# Reshaping a minibinder against a DUF192 protein

The target is a DUF192 domain-containing protein from Candidatus Terrybacteria.

Target sequence: MFRSSLDWKGGMLFVFRRERSIPIWMFGMRIPLDILWIDAEKRVVHIERNVSPCKDVFCPTLISPKRAQYVLEVNAGVAEEAGISEGAVMVLREGREF

Starting binder: QYFEDLEEVIQFFADNPNEKVAPIIVKARPGESLEEHYERVARIVRRIFERIPGSEVRILEFKDENGNVVFLIFIMADAADINQ

The predicted pose of the binder on its target:
């Protein structure tokens, strides 16, 4: 399965070549996270809030009910503070554009 | 610990290049135009480049069905810092 990731201070964006079902295994998370699944049209389609770290090999796998092409992981609470909910449209911009 | 203003956040990143923290969240102010909102984001990005030379910045813009906009600003570490 091809994927790439962009590791930013304060978050991680996983980018897939095609829209697909993307399970997220909770093992190895270091801090609580908000996890956003984002479809090919850049719409937020599913949010898991305040996902706790899990260190056991029996850690659960989070499954979005909707297909996605991007997954955004940020610190827990960011989605609520920013007011981001399902249906929001994401645009990625570079700092040099400003 | 919460930072009380933007300059403290930027200085913290400058002093701690490998520390992960939440992105900078920039919501519209009451009565602010989208253009004014973009200008505030631009000022923040310029301050980051000034205080952390060589940094890269990524911005995620989210727009809801009502046209409300928020920006998340992420500071990119250079490749040497990724191995931390």
């Amino acid at each position: 399965m091809f994927r790439s990731s962009l590791d930013w201070k304060g978050g991680m964006l996983f980018v897939f070549r095609r829209e697909r079902s993307i399970p997220i295994w909770m093992f190895g998370m270091r801090i609580p996270l908000d996890i956003l699944w984002i479809d090919a049209e850049k719409r937020v389609v599913h949010i898991e809030r305040n996902v706790s770290p899990c260190k056991d090999v029996f850690c659960p796998t989070l499954i979005s009910p909707k297909r996605a092409q991007y997954v955004l992981e940020v610190n827990a609470g960011v989605a609520e503070e920013a007011g981001i909910s399902e249906g929001a449209v994401m645009v990625l911009r570079e700092g040099r554009e400003f | 610990q919460y930072f009380e203003d933007l300059e403290e956040v930027i200085q913290f990143f400058a002093d701690n290049p490998n520390e992960k923290v939440a992105p900078i969240i920039v919501k519209a102010r009451p009565g602010e135009s989208l253009e004014e909102h973009y200008e505030r984001v631009a000022r923040i990005v310029r301050r980051i480049f000034e205080r952390i030379p060589g940094s890269e910045v990524r911005i995620l813009e989210f727009k809801d069905e009502n046209g409300n906009v928020v920006f998340l600003i992420f500071i990119m570490a250079d490749a040497a810092d990724i191995n931390q």

All structures and binding outcomes here come from prediction, and none is measured.

## The binder's hydrophobic face

Trial 1. The starting binder is the first template, the design each trial mutates and is compared with. Its Ala42 touches target Phe98, its Leu72 meets target Val78 and Ile84, and its Phe74 rests against target Trp8, Gly10, Gly11 and Val74. Is predicted binding increased, decreased or unchanged by p.Ala42Val/p.Leu72Phe/p.Phe74Met?

Result: Greatly decreased. No reliable complex emerges, so contacts cannot identify the cause.

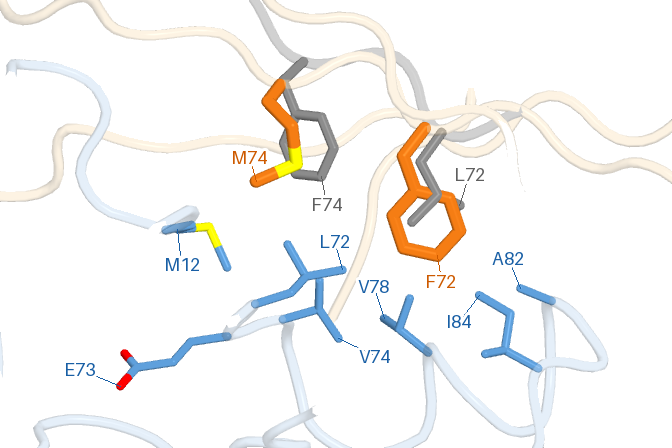
Mutations p.Leu72Phe/p.Phe74Met near target Val74, Val78 and Ile84, with old side chains gray, new ones orange and target residues blue. The close-ups each come from a single predicted structure, whose polar contacts are dashed; the text goes by what most predictions agree on, which may be fewer bonds.

Trial 2. Binder Ile25 covers target Val78, Glu81 and Ala82, while binder Phe74 spans target Trp8, Gly10, Gly11 and Val74. Is modelled binding impaired by p.Ile25Ala/p.Phe74Met?

Result: Yes, impaired. Alanine reaches only target Ala82, methionine misses both glycines, and backbone hydrogen bonds to target Lys9 and Gly10 disappear. The smaller side chains probably cover too little surface.

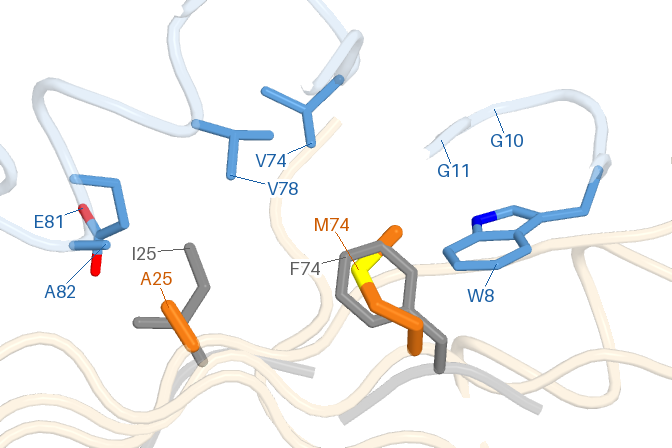
Mutations p.Ile25Ala/p.Phe74Met with target Trp8, Val74 and Ala82.

Trial 3. Binder Tyr38 and the Ile59 backbone hydrogen-bond to target Arg93. Ile59 also touches target Phe98, and binder Phe74 sits by target Trp8. Should p.Tyr38Asp/p.Ile59Tyr/p.Phe74His be kept or cut, or is it neutral?

Result: Cut; predicted binding worsens sharply, leaving no trustworthy placement. Replacing large aromatic rings with more polar groups may undermine packing.

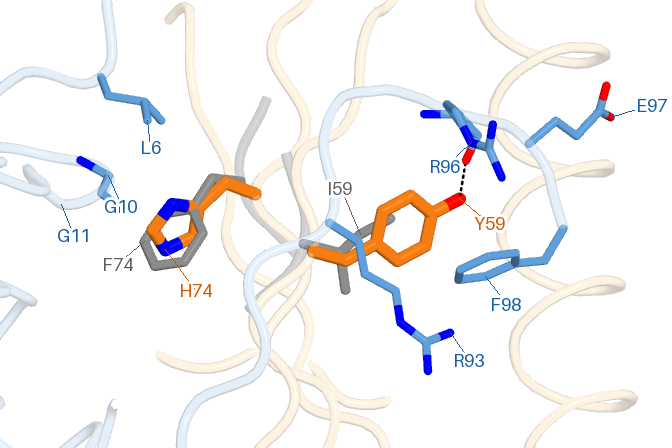
Mutations p.Ile59Tyr/p.Phe74His with target Gly10, Arg93 and Phe98.

## The paired strands

Trial 4. Binder Gln1 has no steady target contact. Arg58, on the binder's second strand, lies against target Trp8 and Glu94. Is p.Gln1Asn/p.Arg58Asp a predicted improvement over the template?

Result: Yes, an improvement, and it becomes the template. Asp58 hydrogen-bonds to target Trp8 and touches Leu92, while new backbone bonds reach target Asp7 and Lys9. Asn1 stays unengaged, making aspartate the likelier contributor.

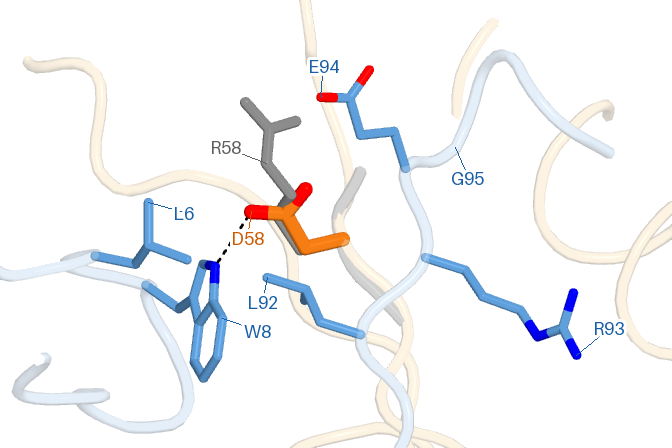
Mutation p.Arg58Asp with target Trp8, Leu92 and Glu94.

Trial 5. Binder Phe62 nestles among target Val44, Leu72, Ile84 and Met90, and binder Lys63 pairs its backbone with target Val89. Following p.Phe62Tyr/p.Lys63Leu, how does the binder compare with the template?

Result: It is predicted to bind worse. The binder shifts, Tyr62 hydrogen-bonds to the target's Ala82 backbone, and the Val89 pairing breaks. The hydroxyl may draw the ring out of its nonpolar pocket.

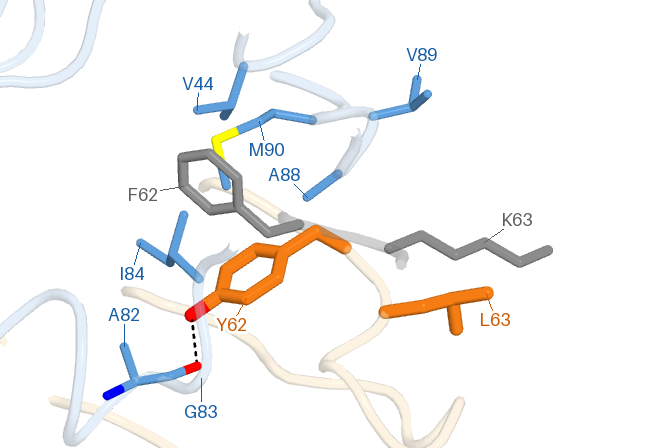
Mutations p.Phe62Tyr/p.Lys63Leu with target Ala82, Ile84 and Val89.

## The flanking helices and loops

Trial 6. Phe13, in the binder's first helix, touches target Lys9, and its first-strand Ile25 meets target Glu81 and Ala82. Which way does predicted affinity move with p.Phe13Asp/p.Ile25Arg?

Result: Steeply downward, with no dependable complex. Both mutations replace hydrophobic side chains with charges, which may disturb the fold or the interface.

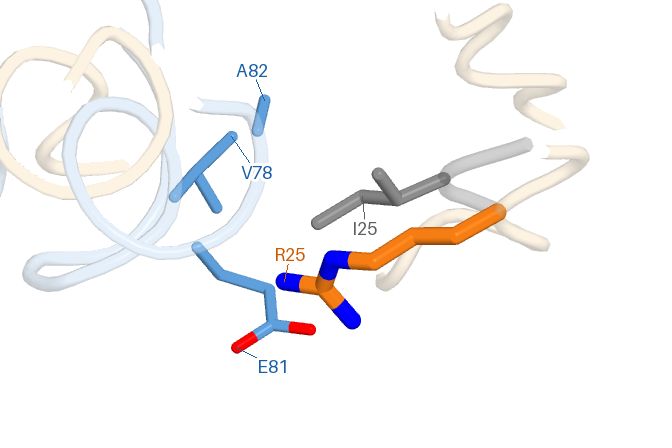
Mutation p.Ile25Arg, overlaid on the earlier pose, with target Val78, Glu81 and Ala82.

Trial 7. Binder Glu19 grazes target Lys9, binder Ile25 touches target Glu81 and Ala82, and binder Lys27 hydrogen-bonds to Glu81's backbone. Does p.Glu19Gln/p.Ile25Leu/p.Lys27Gln leave computed binding increased, decreased or unchanged?

Result: Decreased. Gln19 is unengaged, while Leu25 and Gln27 preserve the local contacts. Backbone bonds to target Lys9 and Gly10 vanish elsewhere, for no obvious reason.

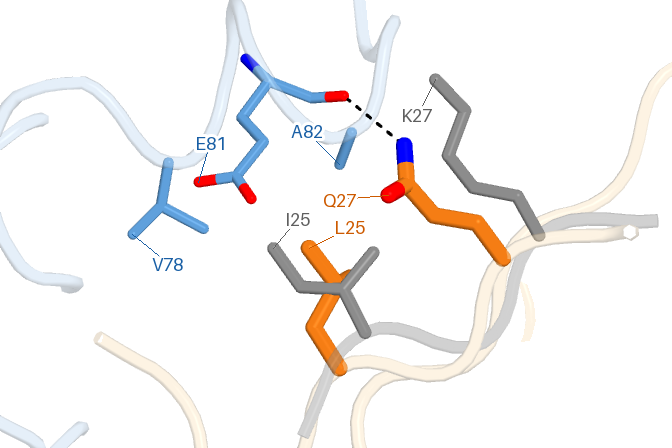
Mutations p.Ile25Leu/p.Lys27Gln with target Val78, Glu81 and Ala82.

Trial 8. Binder Tyr38 brushes target Arg93 and Phe98. Binder Ile59 and Ala77 form backbone bonds with target Arg93 and Asp7, and touch Phe98 and Trp8, respectively. Does p.Tyr38Trp/p.Ile59Asp/p.Ala77Asp impair predicted binding?

Result: Yes, severely, and no credible pose remains. Aspartate probably suits neither the ring of target Phe98 nor the negative charge of target Asp7.

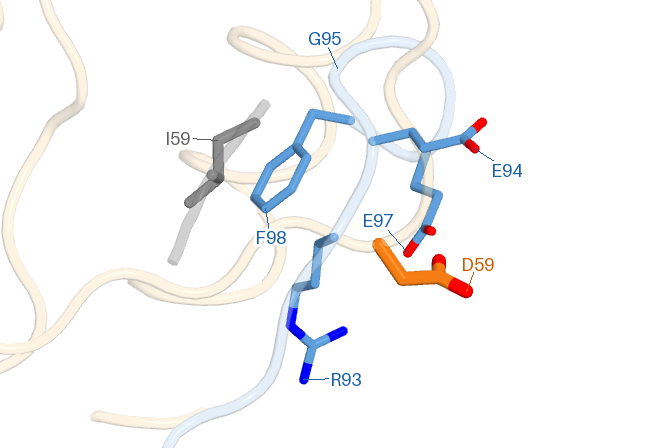
Mutation p.Ile59Asp, overlaid on the earlier pose, with target Arg93 and Phe98.

Trial 9. Binder Val21 makes backbone bonds with target Lys9 and Gly10, binder Pro23 touches target Gly10 and Val78, and binder Phe49 meets target Gly95. What is the call on p.Val21His/p.Pro23Leu/p.Phe49Tyr: keep, cut or indifferent?

Result: Keep; modelled binding improves, giving a new template. Tyr49 retains Gly95 and hydrogen-bonds to the target's Arg96 backbone, Leu23 holds Val78, and binder Lys27 gains a salt bridge with target Glu81. These gains seem to outweigh losing position 21's backbone bonds and binder Asp58's bond to target Trp8.

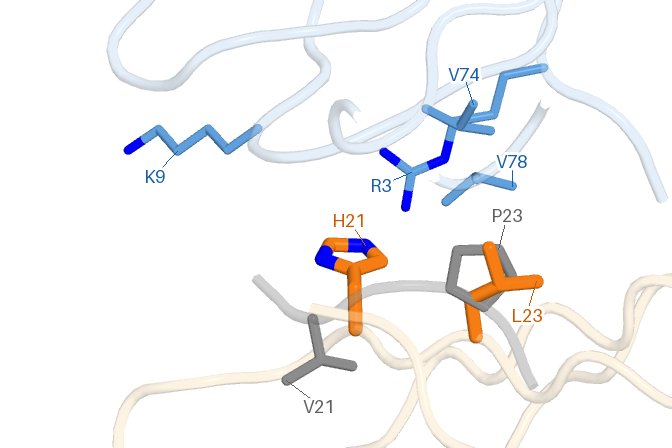
Mutations p.Val21His/p.Pro23Leu near target Lys9 and Val78, with the old binder overlaid on the new pose.

## The second strand and second helix

Trial 10. Binder Glu61 pairs with target Val91 and forms a salt bridge with Arg93, while binder Phe62 fills the pocket around target Ile84. Does p.Glu61Asp/p.Phe62Ile improve on the template?

Result: No, it is a predicted step backward. Asp61 keeps both interactions, but Ile62 reaches only Ile84, suggesting an underfilled pocket.

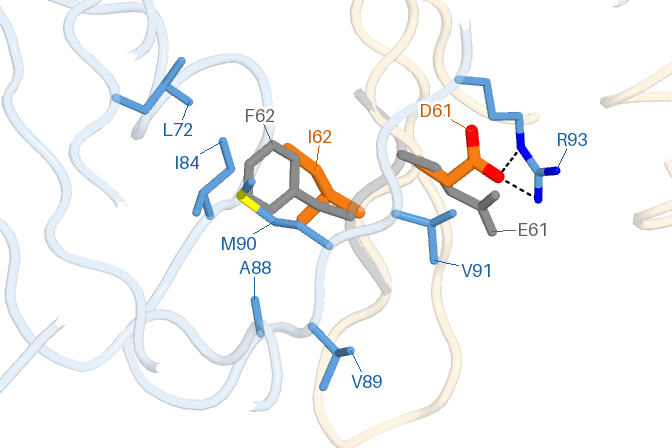
Mutations p.Glu61Asp/p.Phe62Ile with target Ile84, Val91 and Arg93.

Trial 11. In the binder's second helix, Ala42 touches target Phe98 and Tyr49 engages target Gly95 and Arg96. After p.Ala42Val/p.Tyr49Leu, how does binding compare with the template's?

Result: It is expected to be weaker. Val42 still meets Phe98, but Leu49 disengages and binder Val57 loses its backbone bond to Gly95. Leucine lacks tyrosine's reach and hydroxyl, which may loosen this end.

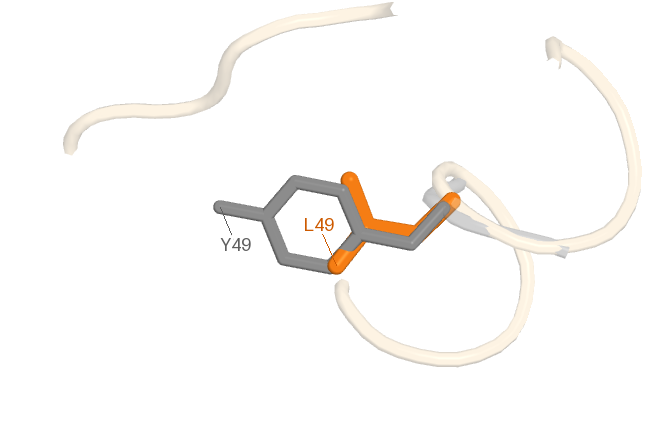
Mutation p.Tyr49Leu, with the old binder overlaid on the new pose and no target residue near enough to draw.

Trial 12. Binder Tyr38 touches target Phe98, binder Tyr49 bonds to target Arg96, and binder Asp58 skims target Met1, Arg93 and Glu94. Where does computed affinity go with p.Tyr38Arg/p.Tyr49Phe/p.Asp58Arg?

Result: Downward. Arg58 gains a salt bridge with Glu94, but Arg38 sits near positively charged Arg93 and Phe49 loses the Arg96 bond. Those costs plausibly dominate.

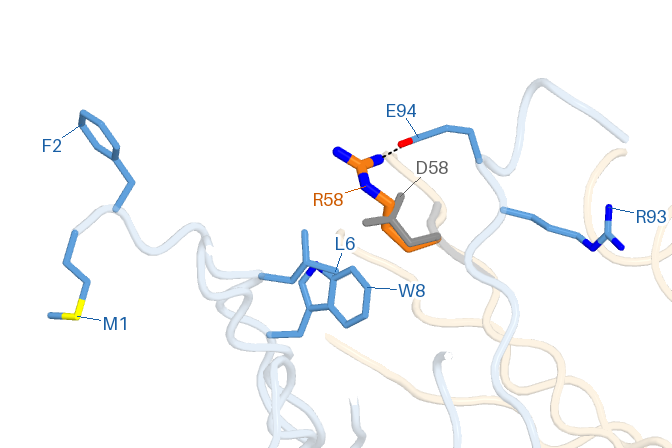
Mutation p.Asp58Arg with target Trp8, Arg93 and Glu94.

## The amino termini and the central interface

Trial 13. Binder Tyr2 lies against target Gly77, Val78 and Glu81, binder Arg47 has no steady target partner, and binder Leu60 touches target Leu72, Met90 and Leu92. Is predicted binding increased, decreased or unchanged with p.Tyr2Phe/p.Arg47Lys/p.Leu60Ala?

Result: Increased, and the template takes all three mutations. Binder Phe2 keeps tyrosine's contacts, Lys47 stays unengaged, and Ala60 only grazes the target. Binder Phe62 now also reaches target Leu36, perhaps because alanine lets it settle deeper.

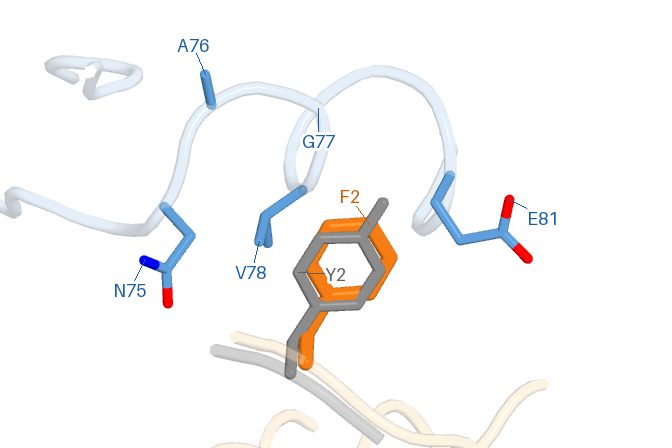
Mutation p.Tyr2Phe with target Gly77, Val78 and Glu81.

Trial 14. Binder Val45 touches target Gly95 and Phe98, binder Asp58 now bonds to the backbone of target Met1 and Phe2, and binder Phe62 occupies its pocket. Is modelled binding impaired by p.Val45Pro/p.Asp58Glu/p.Phe62Tyr?

Result: Yes, badly, and the binder shifts. Glu58 loses aspartate's bonds, and Tyr62 again turns to target Ala82. Pro45 keeps its contacts but may distort the helix.

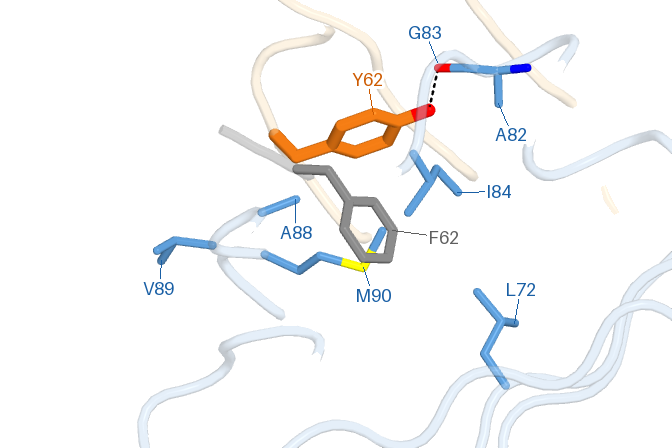
Mutation p.Phe62Tyr with target Ala82, Ile84 and Met90.

Trial 15. Binder Asn1 brushes target Asn75, binder Val45 meets target Gly95 and Phe98, and binder Lys63 pairs with target Val89. Keep, cut or indifferent for p.Asn1Gln/p.Val45Tyr/p.Lys63Ala?

Result: Cut; predicted binding worsens. Gln1 gains a backbone bond to Asn75 and the other two retain their partners, but binder Tyr49 loses target Gly95 and Arg96. Bulky Tyr45, one helical turn away, may displace it.

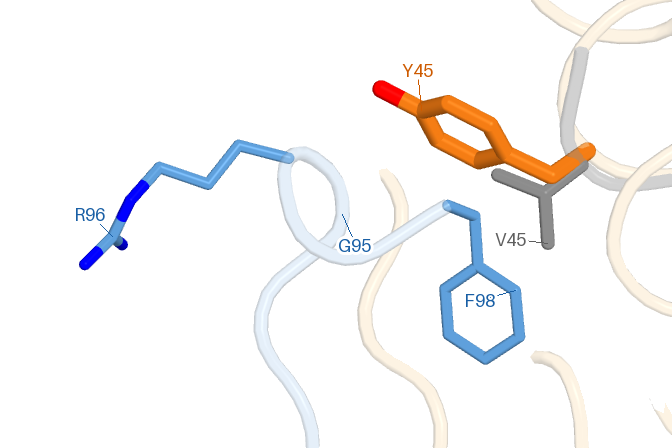
Mutation p.Val45Tyr with target Gly95, Arg96 and Phe98.

Trial 16. Binder Leu23 touches target Val78, and binder Lys63 bonds through its backbone to target Val89. Is p.Leu23Pro/p.Lys63Glu an improvement over the template?

Result: No, predicted binding falls. Pro23 adds target Gly10 and Glu63 keeps the pairing, so local contacts do not explain it. Losing the salt bridge between binder Lys27 and target Glu81 may contribute.

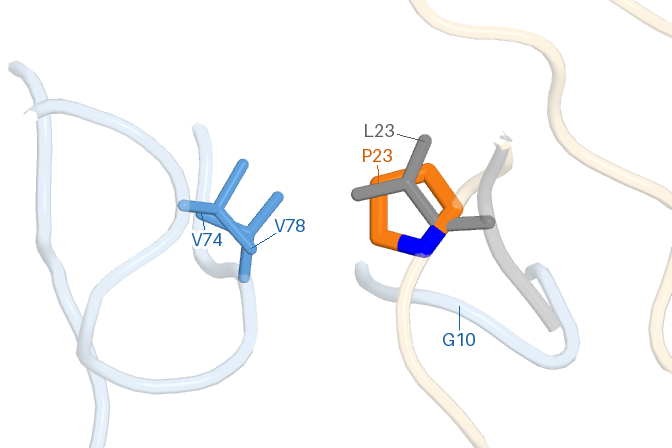
Mutation p.Leu23Pro with target Gly10, Val74 and Val78.

## The whole interface

The best design comes from trial 13 and also carries the mutations of trials 4 and 9. It is predicted to bind far better than the start.

Final binder: NFFEDLEEVIQFFADNPNEKHALIIVKARPGESLEEHYERVARIVRKIYERIPGSEVDIAEFKDENGNVVFLIFIMADAADINQ

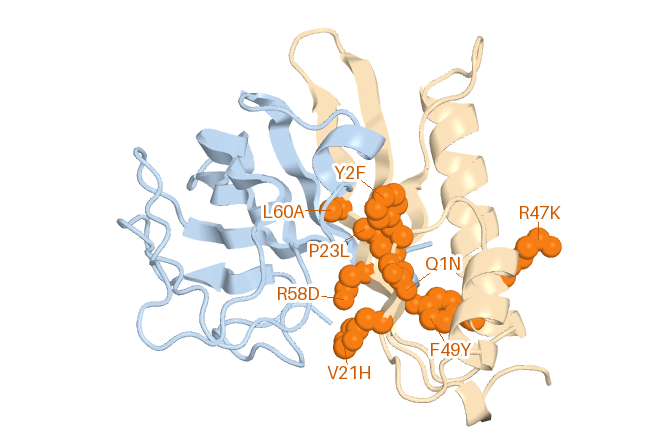
The final complex, with the target pale blue, the binder pale orange and side chains that differ from the start as orange spheres.

What does this target want from a binder? The predictions favor a strand whose residues 57, 59, 61 and 63 pair with the backbone of target Gly95, Arg93, Val91 and Val89, placing binder Phe62 in the hydrophobic pocket. Binder Phe2, Leu23, Ile25 and Leu72 cover the target's Val78 helix, binder Phe74 meets target Val74, and the binder's Ile59 and second helix surround target Phe98.

The favored polar contacts are hydrogen bonds from binder Tyr49 and Asp58 to the target backbone, and salt bridges from binder Lys27 and Glu61 to target Glu81 and Arg93. A small side chain at binder position 60 may help.

The predictions disfavor tyrosine or isoleucine at binder position 62, replacing Phe74, charges at 13, 25, 38 or 59, and proline or tyrosine at 45. Because mutations always come in groups here, each single-position preference is an inference.